# Side-chain substitutions in a nanobody against ENPP4

The site on the human ectoenzyme ENPP4 mixes acidic, basic and neutral polar side chains, many of them on loops. Water already solvates such groups well, so a binder must replace the interactions it displaces. Every structure and binding outcome here is a computer prediction, and none is measured.

Target sequence: LPPKLLLVSFDGFRADYLKNYEFPHLQNFIKEGVLVEHVKNVFITKTFPNHYSIVTGLYEESHGIVANSMYDAVTKKHFSDSNDKDPFWWNEAVPIWVTNQLQENRSSAAAMWPGTDVPIHDTISSYFMNYNSSVSFEERLNNITMWLNNSNPPVTFATLYWEEPDASGHKYGPEDKENMSRVLKKIDDLIGDLVQRLKMLGLWENLNVIITSDHGMTQCSQDRLINLDSCIDHSYYTLIDLSPVAAILPKINRTEVYNKLKNCSPHMNVYLKEDIPNRFYYQHNDRIQPIILVADEGWTIVLNESSQKLGDHGYDNSLPSMHPFLAAHGPAFHKGYKHSTINIVDIYPMMCHILGLKPHPNNGTFGHTKCLLVDQWCI

Starting nanobody: EVQLVESGGGVVQPGRSLRLSCAASGFTFDDYAMHWVRQAPGKGLEWIGNIYHSGSKFYNPSLKSLVTISRDDSTNTLYLQMNSLRAEDTAIYYCARGYTVYFRSGDYQTKFDYWGKGTLVTVSS

Predicted complex (target, then binder):
Amino acid sequence: LPPKLLLVSFDGFRADYLKNYEFPHLQNFIKEGVLVEHVKNVFITKTFPNHYSIVTGLYEESHGIVANSMYDAVTKKHFSDSNDKDPFWWNEAVPIWVTNQLQENRSSAAAMWPGTDVPIHDTISSYFMNYNSSVSFEERLNNITMWLNNSNPPVTFATLYWEEPDASGHKYGPEDKENMSRVLKKIDDLIGDLVQRLKMLGLWENLNVIITSDHGMTQCSQDRLINLDSCIDHSYYTLIDLSPVAAILPKINRTEVYNKLKNCSPHMNVYLKEDIPNRFYYQHNDRIQPIILVADEGWTIVLNESSQKLGDHGYDNSLPSMHPFLAAHGPAFHKGYKHSTINIVDIYPMMCHILGLKPHPNNGTFGHTKCLLVDQWCI
Amino acid sequence: EVQLVESGGGVVQPGRSLRLSCAASGFTFDDYAMHWVRQAPGKGLEWIGNIYHSGSKFYNPSLKSLVTISRDDSTNTLYLQMNSLRAEDTAIYYCARGYTVYFRSGDYQTKFDYWGKGTLVTVSS
């Protein structure tokens, strides 16, 4: 029987939620499997880039999904949540579901994972859902489990995406214990439903399941705003993305725009593209704009208005508040093993190993995750 | 059934203060952000501001110096305090129940699913 893998993401699940809230169902999942307490994600710590990094093993500059809002100056194309279907954006890398589906007698399935409703290198999963945030978790799960039971050709790799706790994290902020406790309890119940459904369908014993996330969440405040309009006139630049990493395309001399911005706030770093810190691996792609602004944790860049977000992400990937976790269970994984940290790009070569796929060139290190796997010597 | 009933409108002289109330019923008041919106004669709707259950407040920057929004969750009542009123503040003032949808992109959209009938404020000498 070919190995099977289900990759699940709960958007915006901050790593320390695990120790600060109760998760009876997730803790049972971890007890019988493995936990990685912190996953160091890629900069910028946004949804589209980090989901694509998980499935390609690449830094954002290498896979080309460099933000949730992008502009390509050569083609004049714009990318956004509502305009993400052009394969142009996605074709700088080969995600694992494409590699998997091109194998003999294998197919891939997807329930809402970013990019899975786009034909990438002229290949789209045999089973997928067009993105629609109104579709319930239960319906997503029903489709995924139905497709995993379809054996011709068998689905060997499946993805499942859910928007919480990201949406509630934006709404309440991670410091709102009452509301976040209620939200996280609902998510734990969904994890319980997932496991129970897999058991009821006879999938649980032979399916590898990874539960992870793309980033965390930090608290914001109306007392921590950076007003760009007080520093620079709109007419001097085109705004590609705003907060917490602003992407600035100058309309006048770049140095003049930089000089107007560099002293705008002590709570914001202003970088010329060539000066972006090397540790971000965020420089070598034309979709990265000539000037970026990086707000300090908990600060929000605005255009002379308030923000309706009480929590946000996108900040420096060294911040623990930006880090998600990873848990996994299945025949490939140890039981009861806990690991402290991996890089999010390490998930891809591990998944390729589990599925018997040859990984494309990538930034992950298989050695970082081999202790999670029963078939590897952990030295 | 959701109901929002504004009160406290009327005729007021320029430079004076006025407090509007909105009585809410038919839903769990403290689960929702509550908003004030106004419409001057011959003009479109103008958002004044909101207040969340947490007490966090957001104002239209052009009106920020004029207004204060508060809520009393024990009486299910929303308030709008207006100071130093001007003739241009003559409008129908609406209470609205809102919720904000947060997208995976980090963008958001605020929707208003229930509105009161409004209360008229006339600022004239």

Numbering is sequential along each chain, without an antibody scheme. All substitutions are in the nanobody, mostly in its binding loops (CDRs).

## Step 1: tyrosine 102 to tryptophan, phenylalanine 103 to leucine, aspartate 107 to glutamate

These CDR3 residues have no assignable contacts, because the starting nanobody cannot be placed reliably on the target. With the substitutions, predicted binding is equally poor. Placement stays uncertain, and the starting design is retained.

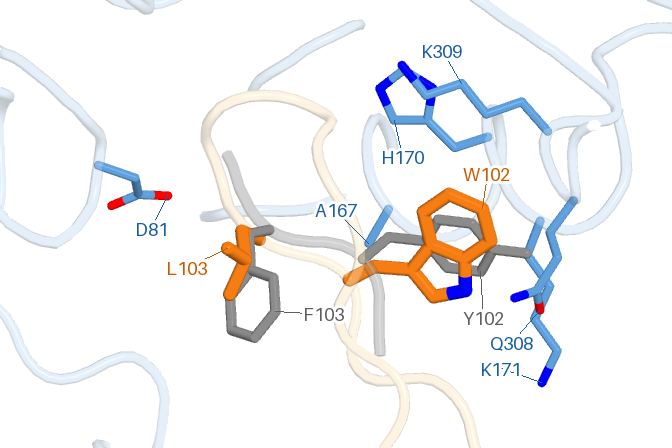
Tyrosine 102 to tryptophan and phenylalanine 103 to leucine near target Asp81 and His170, with old side chains gray, new ones orange and target residues blue. Each close-up shows one of several predicted models, with close polar atoms joined by dashes; a bond that most other predictions lack is treated as absent in the text.

## Step 2: tyrosine 102 to tryptophan, phenylalanine 103 to lysine

The same tryptophan now comes with a positively charged neighbor. The calculation again finds no improvement and no dependable binding geometry, so neither substitution is kept.

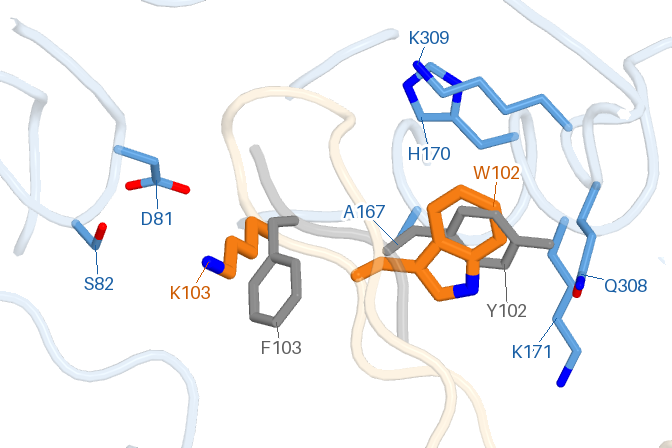
Tyrosine 102 to tryptophan and phenylalanine 103 to lysine near target Asp81, His170 and Lys171.

## Step 3: histidine 53 to glutamate, tyrosine 102 to tryptophan, aspartate 107 to glutamate

An acidic substitution in CDR2 joins two CDR3 substitutions from step 1. Predicted binding is stronger, and this becomes the best design so far.

Glu53 forms a salt bridge with target Lys171, while Trp102 lies against target Ala167, His170, Lys171 and Lys309. Glu107 only grazes that last lysine. A charge pair and a broad ring plausibly anchor the same target helix together, although tryptophan is insufficient in the earlier combinations.

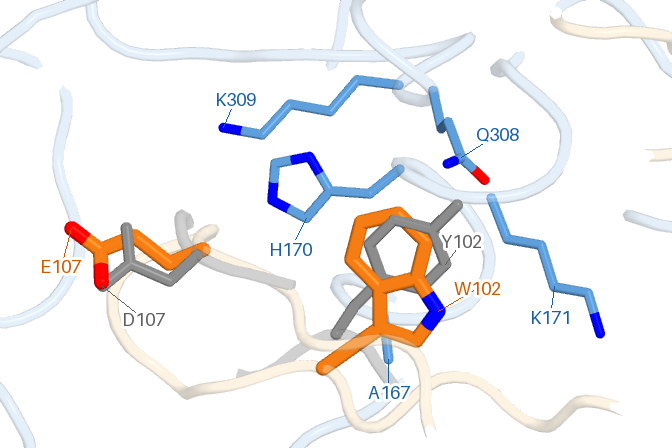
Tyrosine 102 to tryptophan and aspartate 107 to glutamate near target His170, Lys171 and Lys309.

## Step 4: lysine 57 to threonine, tryptophan 102 to tyrosine, tyrosine 108 to tryptophan

Lys57 in CDR2 has no persistent partner. In CDR3, Trp102 covers the target helix, and Tyr108 rests against target Gln308 and Lys309, hydrogen bonding to the glutamine's backbone. The combination is predicted to impair binding severely and is discarded.

No reliable placement remains. A smaller ring at 102 and the missing hydroxyl at 108 could both contribute.

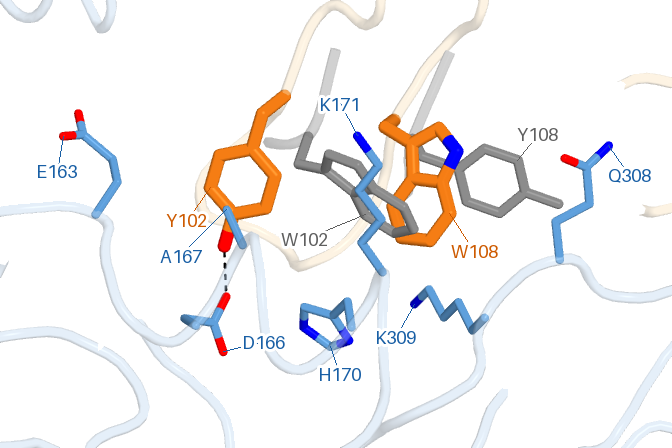
Tryptophan 102 to tyrosine and tyrosine 108 to tryptophan near target His170, Gln308 and Lys309.

## Step 5: tyrosine 52 to leucine, arginine 104 to tyrosine, tyrosine 108 to glutamine

Tyr52 in CDR2 and Tyr108 both hydrogen bond to target Gln308. Arg104 in CDR3 forms salt bridges with target Asp81 and Asp84 and lies against target Phe48, Tyr131 and Tyr161. The calculation strongly disfavors the variant, which is dropped.

The modelled complex loses definition. Tyrosine cannot supply arginine's charge to the aspartates, a likely cost that cannot be separated from the loss of the two original tyrosines.

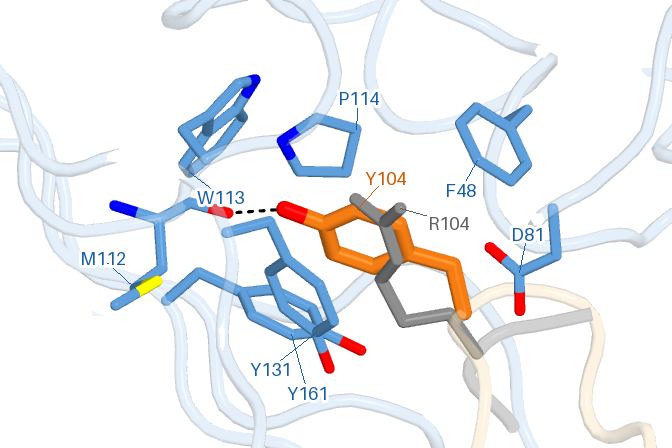
Arginine 104 to tyrosine among target Phe48, Asp81, Tyr131 and Tyr161.

## Step 6: serine 56 to aspartate, tyrosine 99 to glutamate, phenylalanine 103 to leucine

Ser56 in CDR2 brushes target Leu310. In CDR3, Phe103 brushes target Asp81 and Tyr99 makes no lasting contact. Together the substitutions are expected to enhance affinity, and all carry forward.

Asp56 sits more fully against target Leu310, and framework Pro61 gains contact with target Ser306. Leu103 only skims target Asp81 and Asp166, while Glu99 has no partner. These modest differences do not clearly explain the gain.

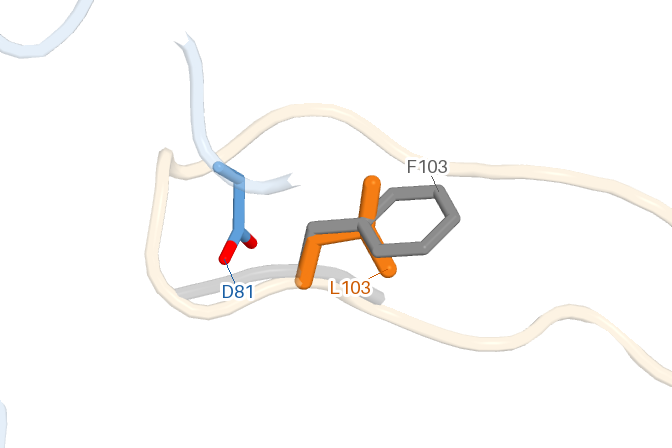
Phenylalanine 103 to leucine beside target Asp81.

## Step 7: tyrosine 52 to histidine, tyrosine 59 to serine, tyrosine 108 to alanine

Tyr52 leans on target Lys171 and, like Tyr108, hydrogen bonds to target Gln308. Tyr59 in CDR2 bonds through its own backbone to target Ser306. Predicted binding is far weaker with the smaller residues, so the tyrosines stay.

The variant has no trustworthy placement. Lost packing and hydrogen bonds around target Gln308 are a plausible cause, but no single tyrosine is isolated.

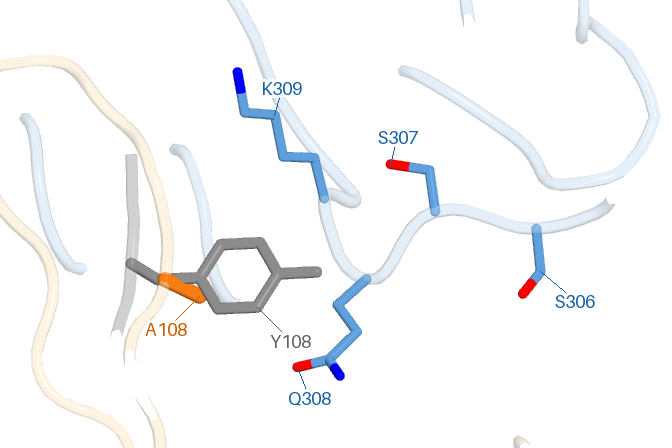
Tyrosine 108 to alanine beside target Ser306 through Lys309.

## Step 8: aspartate 56 to serine, leucine 103 to lysine

Asp56 rests on target Leu310, and Leu103 lightly touches target Asp81 and Asp166. Predicted binding is essentially unchanged, and the step 6 design stands.

Ser56 makes lighter contact. Lys103 forms no salt bridge with either aspartate, suggesting that a nearby opposite charge offers little without suitable geometry.

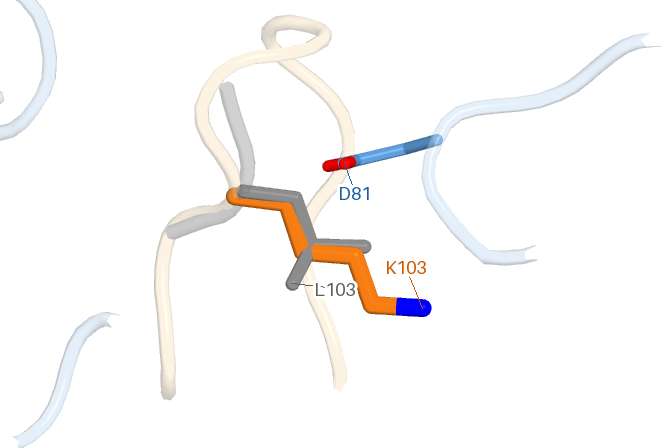
Leucine 103 to lysine beside target Asp81.

## Step 9: aspartate 56 to serine, threonine 100 to histidine

The same reversion beside target Leu310 accompanies replacement of Thr100, a CDR3 residue without a steady partner. This pair is predicted to weaken binding and is not kept.

Ser56 again loosens its contact. His100 grazes target Gln308 and framework Trp47 settles against it, while Tyr108 loses its hydrogen bond to that glutamine's backbone. Because Ser56 is tolerated in step 8, disturbance by histidine seems the likelier cause.

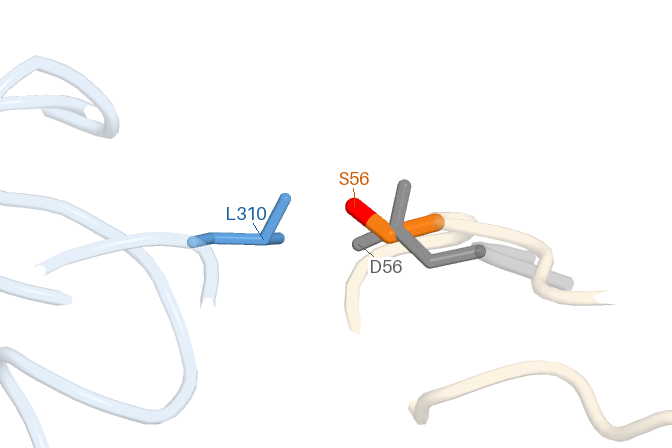
Aspartate 56 to serine beside target Leu310.

## Step 10: lysine 64 to arginine, threonine 110 to isoleucine

Neither framework Lys64 nor CDR3 Thr110 consistently touches the target. The pair is favored by the calculation and gives the best design so far.

Ile110 and Trp102 now both contact target Gln308, while Arg64 just reaches target Gln222. Fuller nonpolar enclosure of Gln308 may explain the gain, although neither substitution is tested alone.

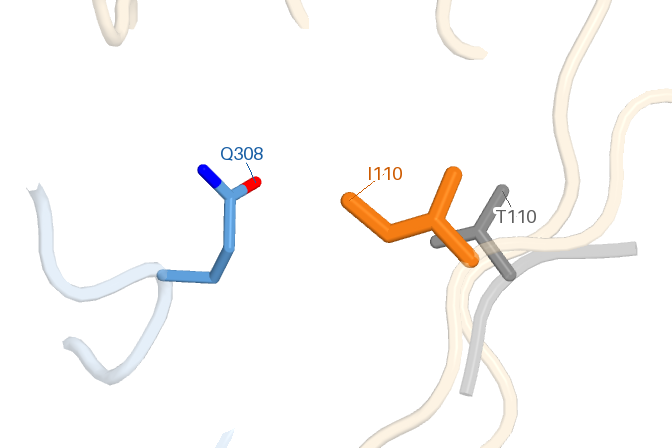
Threonine 110 to isoleucine beside target Gln308.

## Step 11: phenylalanine 58 to threonine

Phe58 in CDR2 nestles among target Gln222, Ser307, Gln308 and Leu310. This substitution alone is expected to reduce affinity sharply, so phenylalanine is retained.

The nanobody can no longer be placed reliably. Threonine is probably too small to span the loop surface that the ring covers.

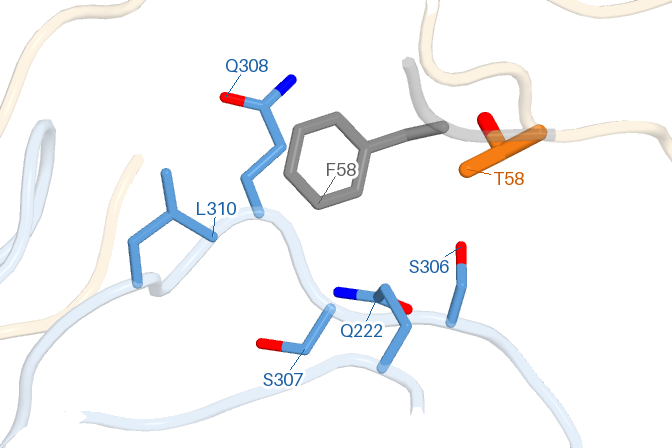
Phenylalanine 58 to threonine among target Gln222, Ser307, Gln308 and Leu310.

## Step 12: glutamate 107 to arginine

Glu107 in CDR3 has no stable contact in the best design so far. Reversing its charge leaves predicted binding about the same and is not adopted.

Arg107 gains a salt bridge with target Asp81, but Arg104 loses its salt bridge, packing and backbone hydrogen bond there. Binder Glu53 and Ser54 engage target Tyr172, while binder Asp56 approaches the like-charged target Asp176. Gains and losses appear to cancel.

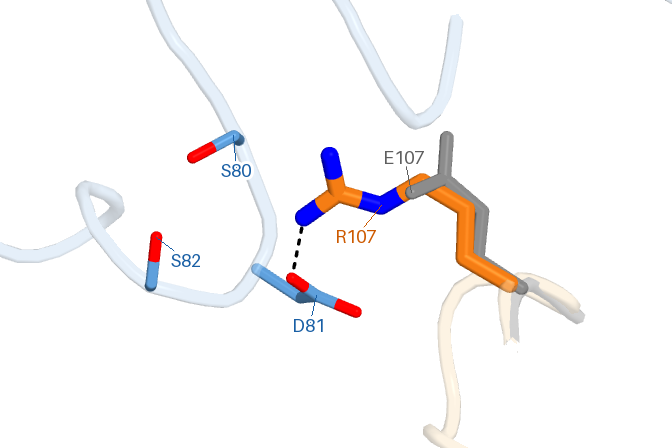
Glutamate 107 to arginine near target Ser80, Asp81 and Ser82.

## Step 13: serine 105 to threonine

Ser105 in CDR3 touches target Asn68 and Asp81 and hydrogen bonds to both through its backbone. The calculation shows no clear preference, so serine stays.

Thr105 adds contact with target Phe48, but both it and Arg104 lose backbone hydrogen bonds to target Asp81. The extra methyl group may simply trade hydrogen bonding for packing.

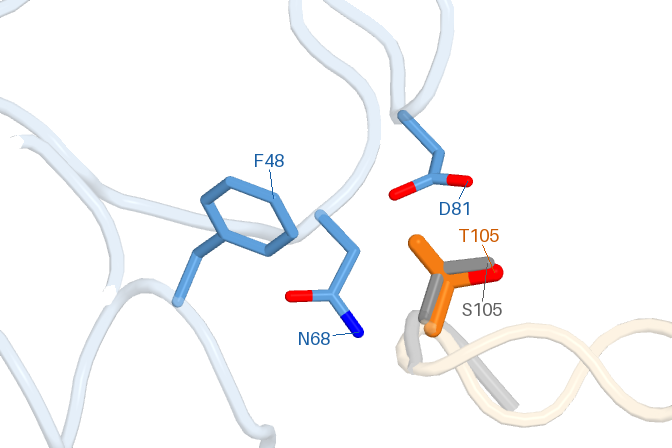
Serine 105 to threonine near target Phe48, Asn68 and Asp81.

## Step 14: alanine 33 to threonine, threonine 100 to valine

Ala33 in CDR1 and Thr100 in CDR3 both lack persistent contacts. Expected affinity hardly moves, and the pair is not kept.

Thr33 remains unengaged, while Val100 meets target Gln308. Binder Tyr52 shifts its hydrogen bond to that glutamine's backbone, Glu53 gains one to target Tyr172, and Gly106 loses one to target Lys309. The interface seems rearranged without net benefit.

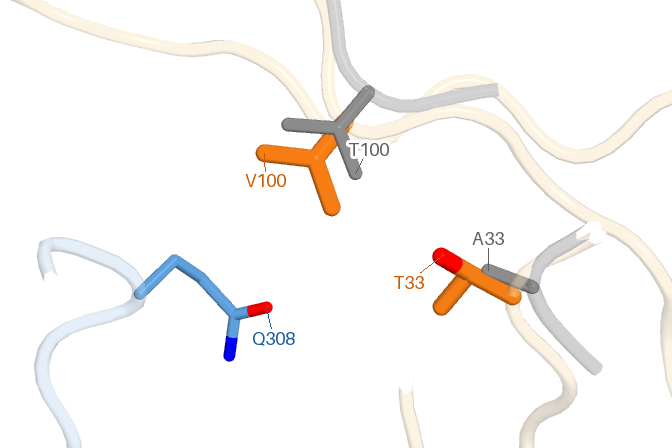
Threonine 100 to valine and alanine 33 to threonine, with target Gln308.

## The resulting design and the target's preferences

The best design overall comes from step 10 and carries the substitutions of steps 3, 6 and 10. Its predicted binding is far stronger than that of the starting nanobody, with moderate confidence in the modelled interface.

Final sequence: EVQLVESGGGVVQPGRSLRLSCAASGFTFDDYAMHWVRQAPGKGLEWIGNIYESGDKFYNPSLRSLVTISRDDSTNTLYLQMNSLRAEDTAIYYCARGETVWLRSGEYQIKFDYWGKGTLVTVSS

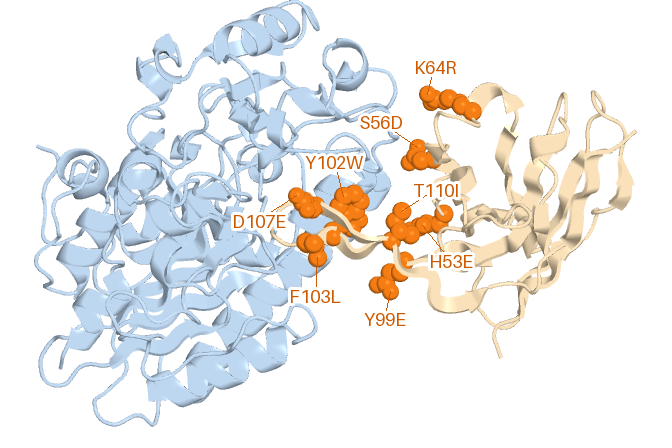
The final complex, with the target pale blue, the binder pale orange and side chains that differ from the start as orange spheres.

The predictions favor a binder that surrounds target Gln308 with packing and hydrogen bonds. The clearest evidence supports a large ring at binder position 58. Asn50, Tyr52 and Tyr108 supply the hydrogen bonds, and Ile110 adds nonpolar contact.

On the evidence of combined substitutions, they also favor an acid at 53 and tryptophan at 102 against the target helix bearing Lys171. Arginine at 104 suits the target's aromatic and acidic patch around Phe48, Asp81 and Asp84, supported by backbone hydrogen bonds from binder Ser105. Binder positions 103 and 107 appear more tolerant.

The calculations argue against shrinking Phe58, replacing the interface tyrosines together, or disturbing the hydrogen bond from Tyr108. They give no advantage to new contacts that merely displace existing ones.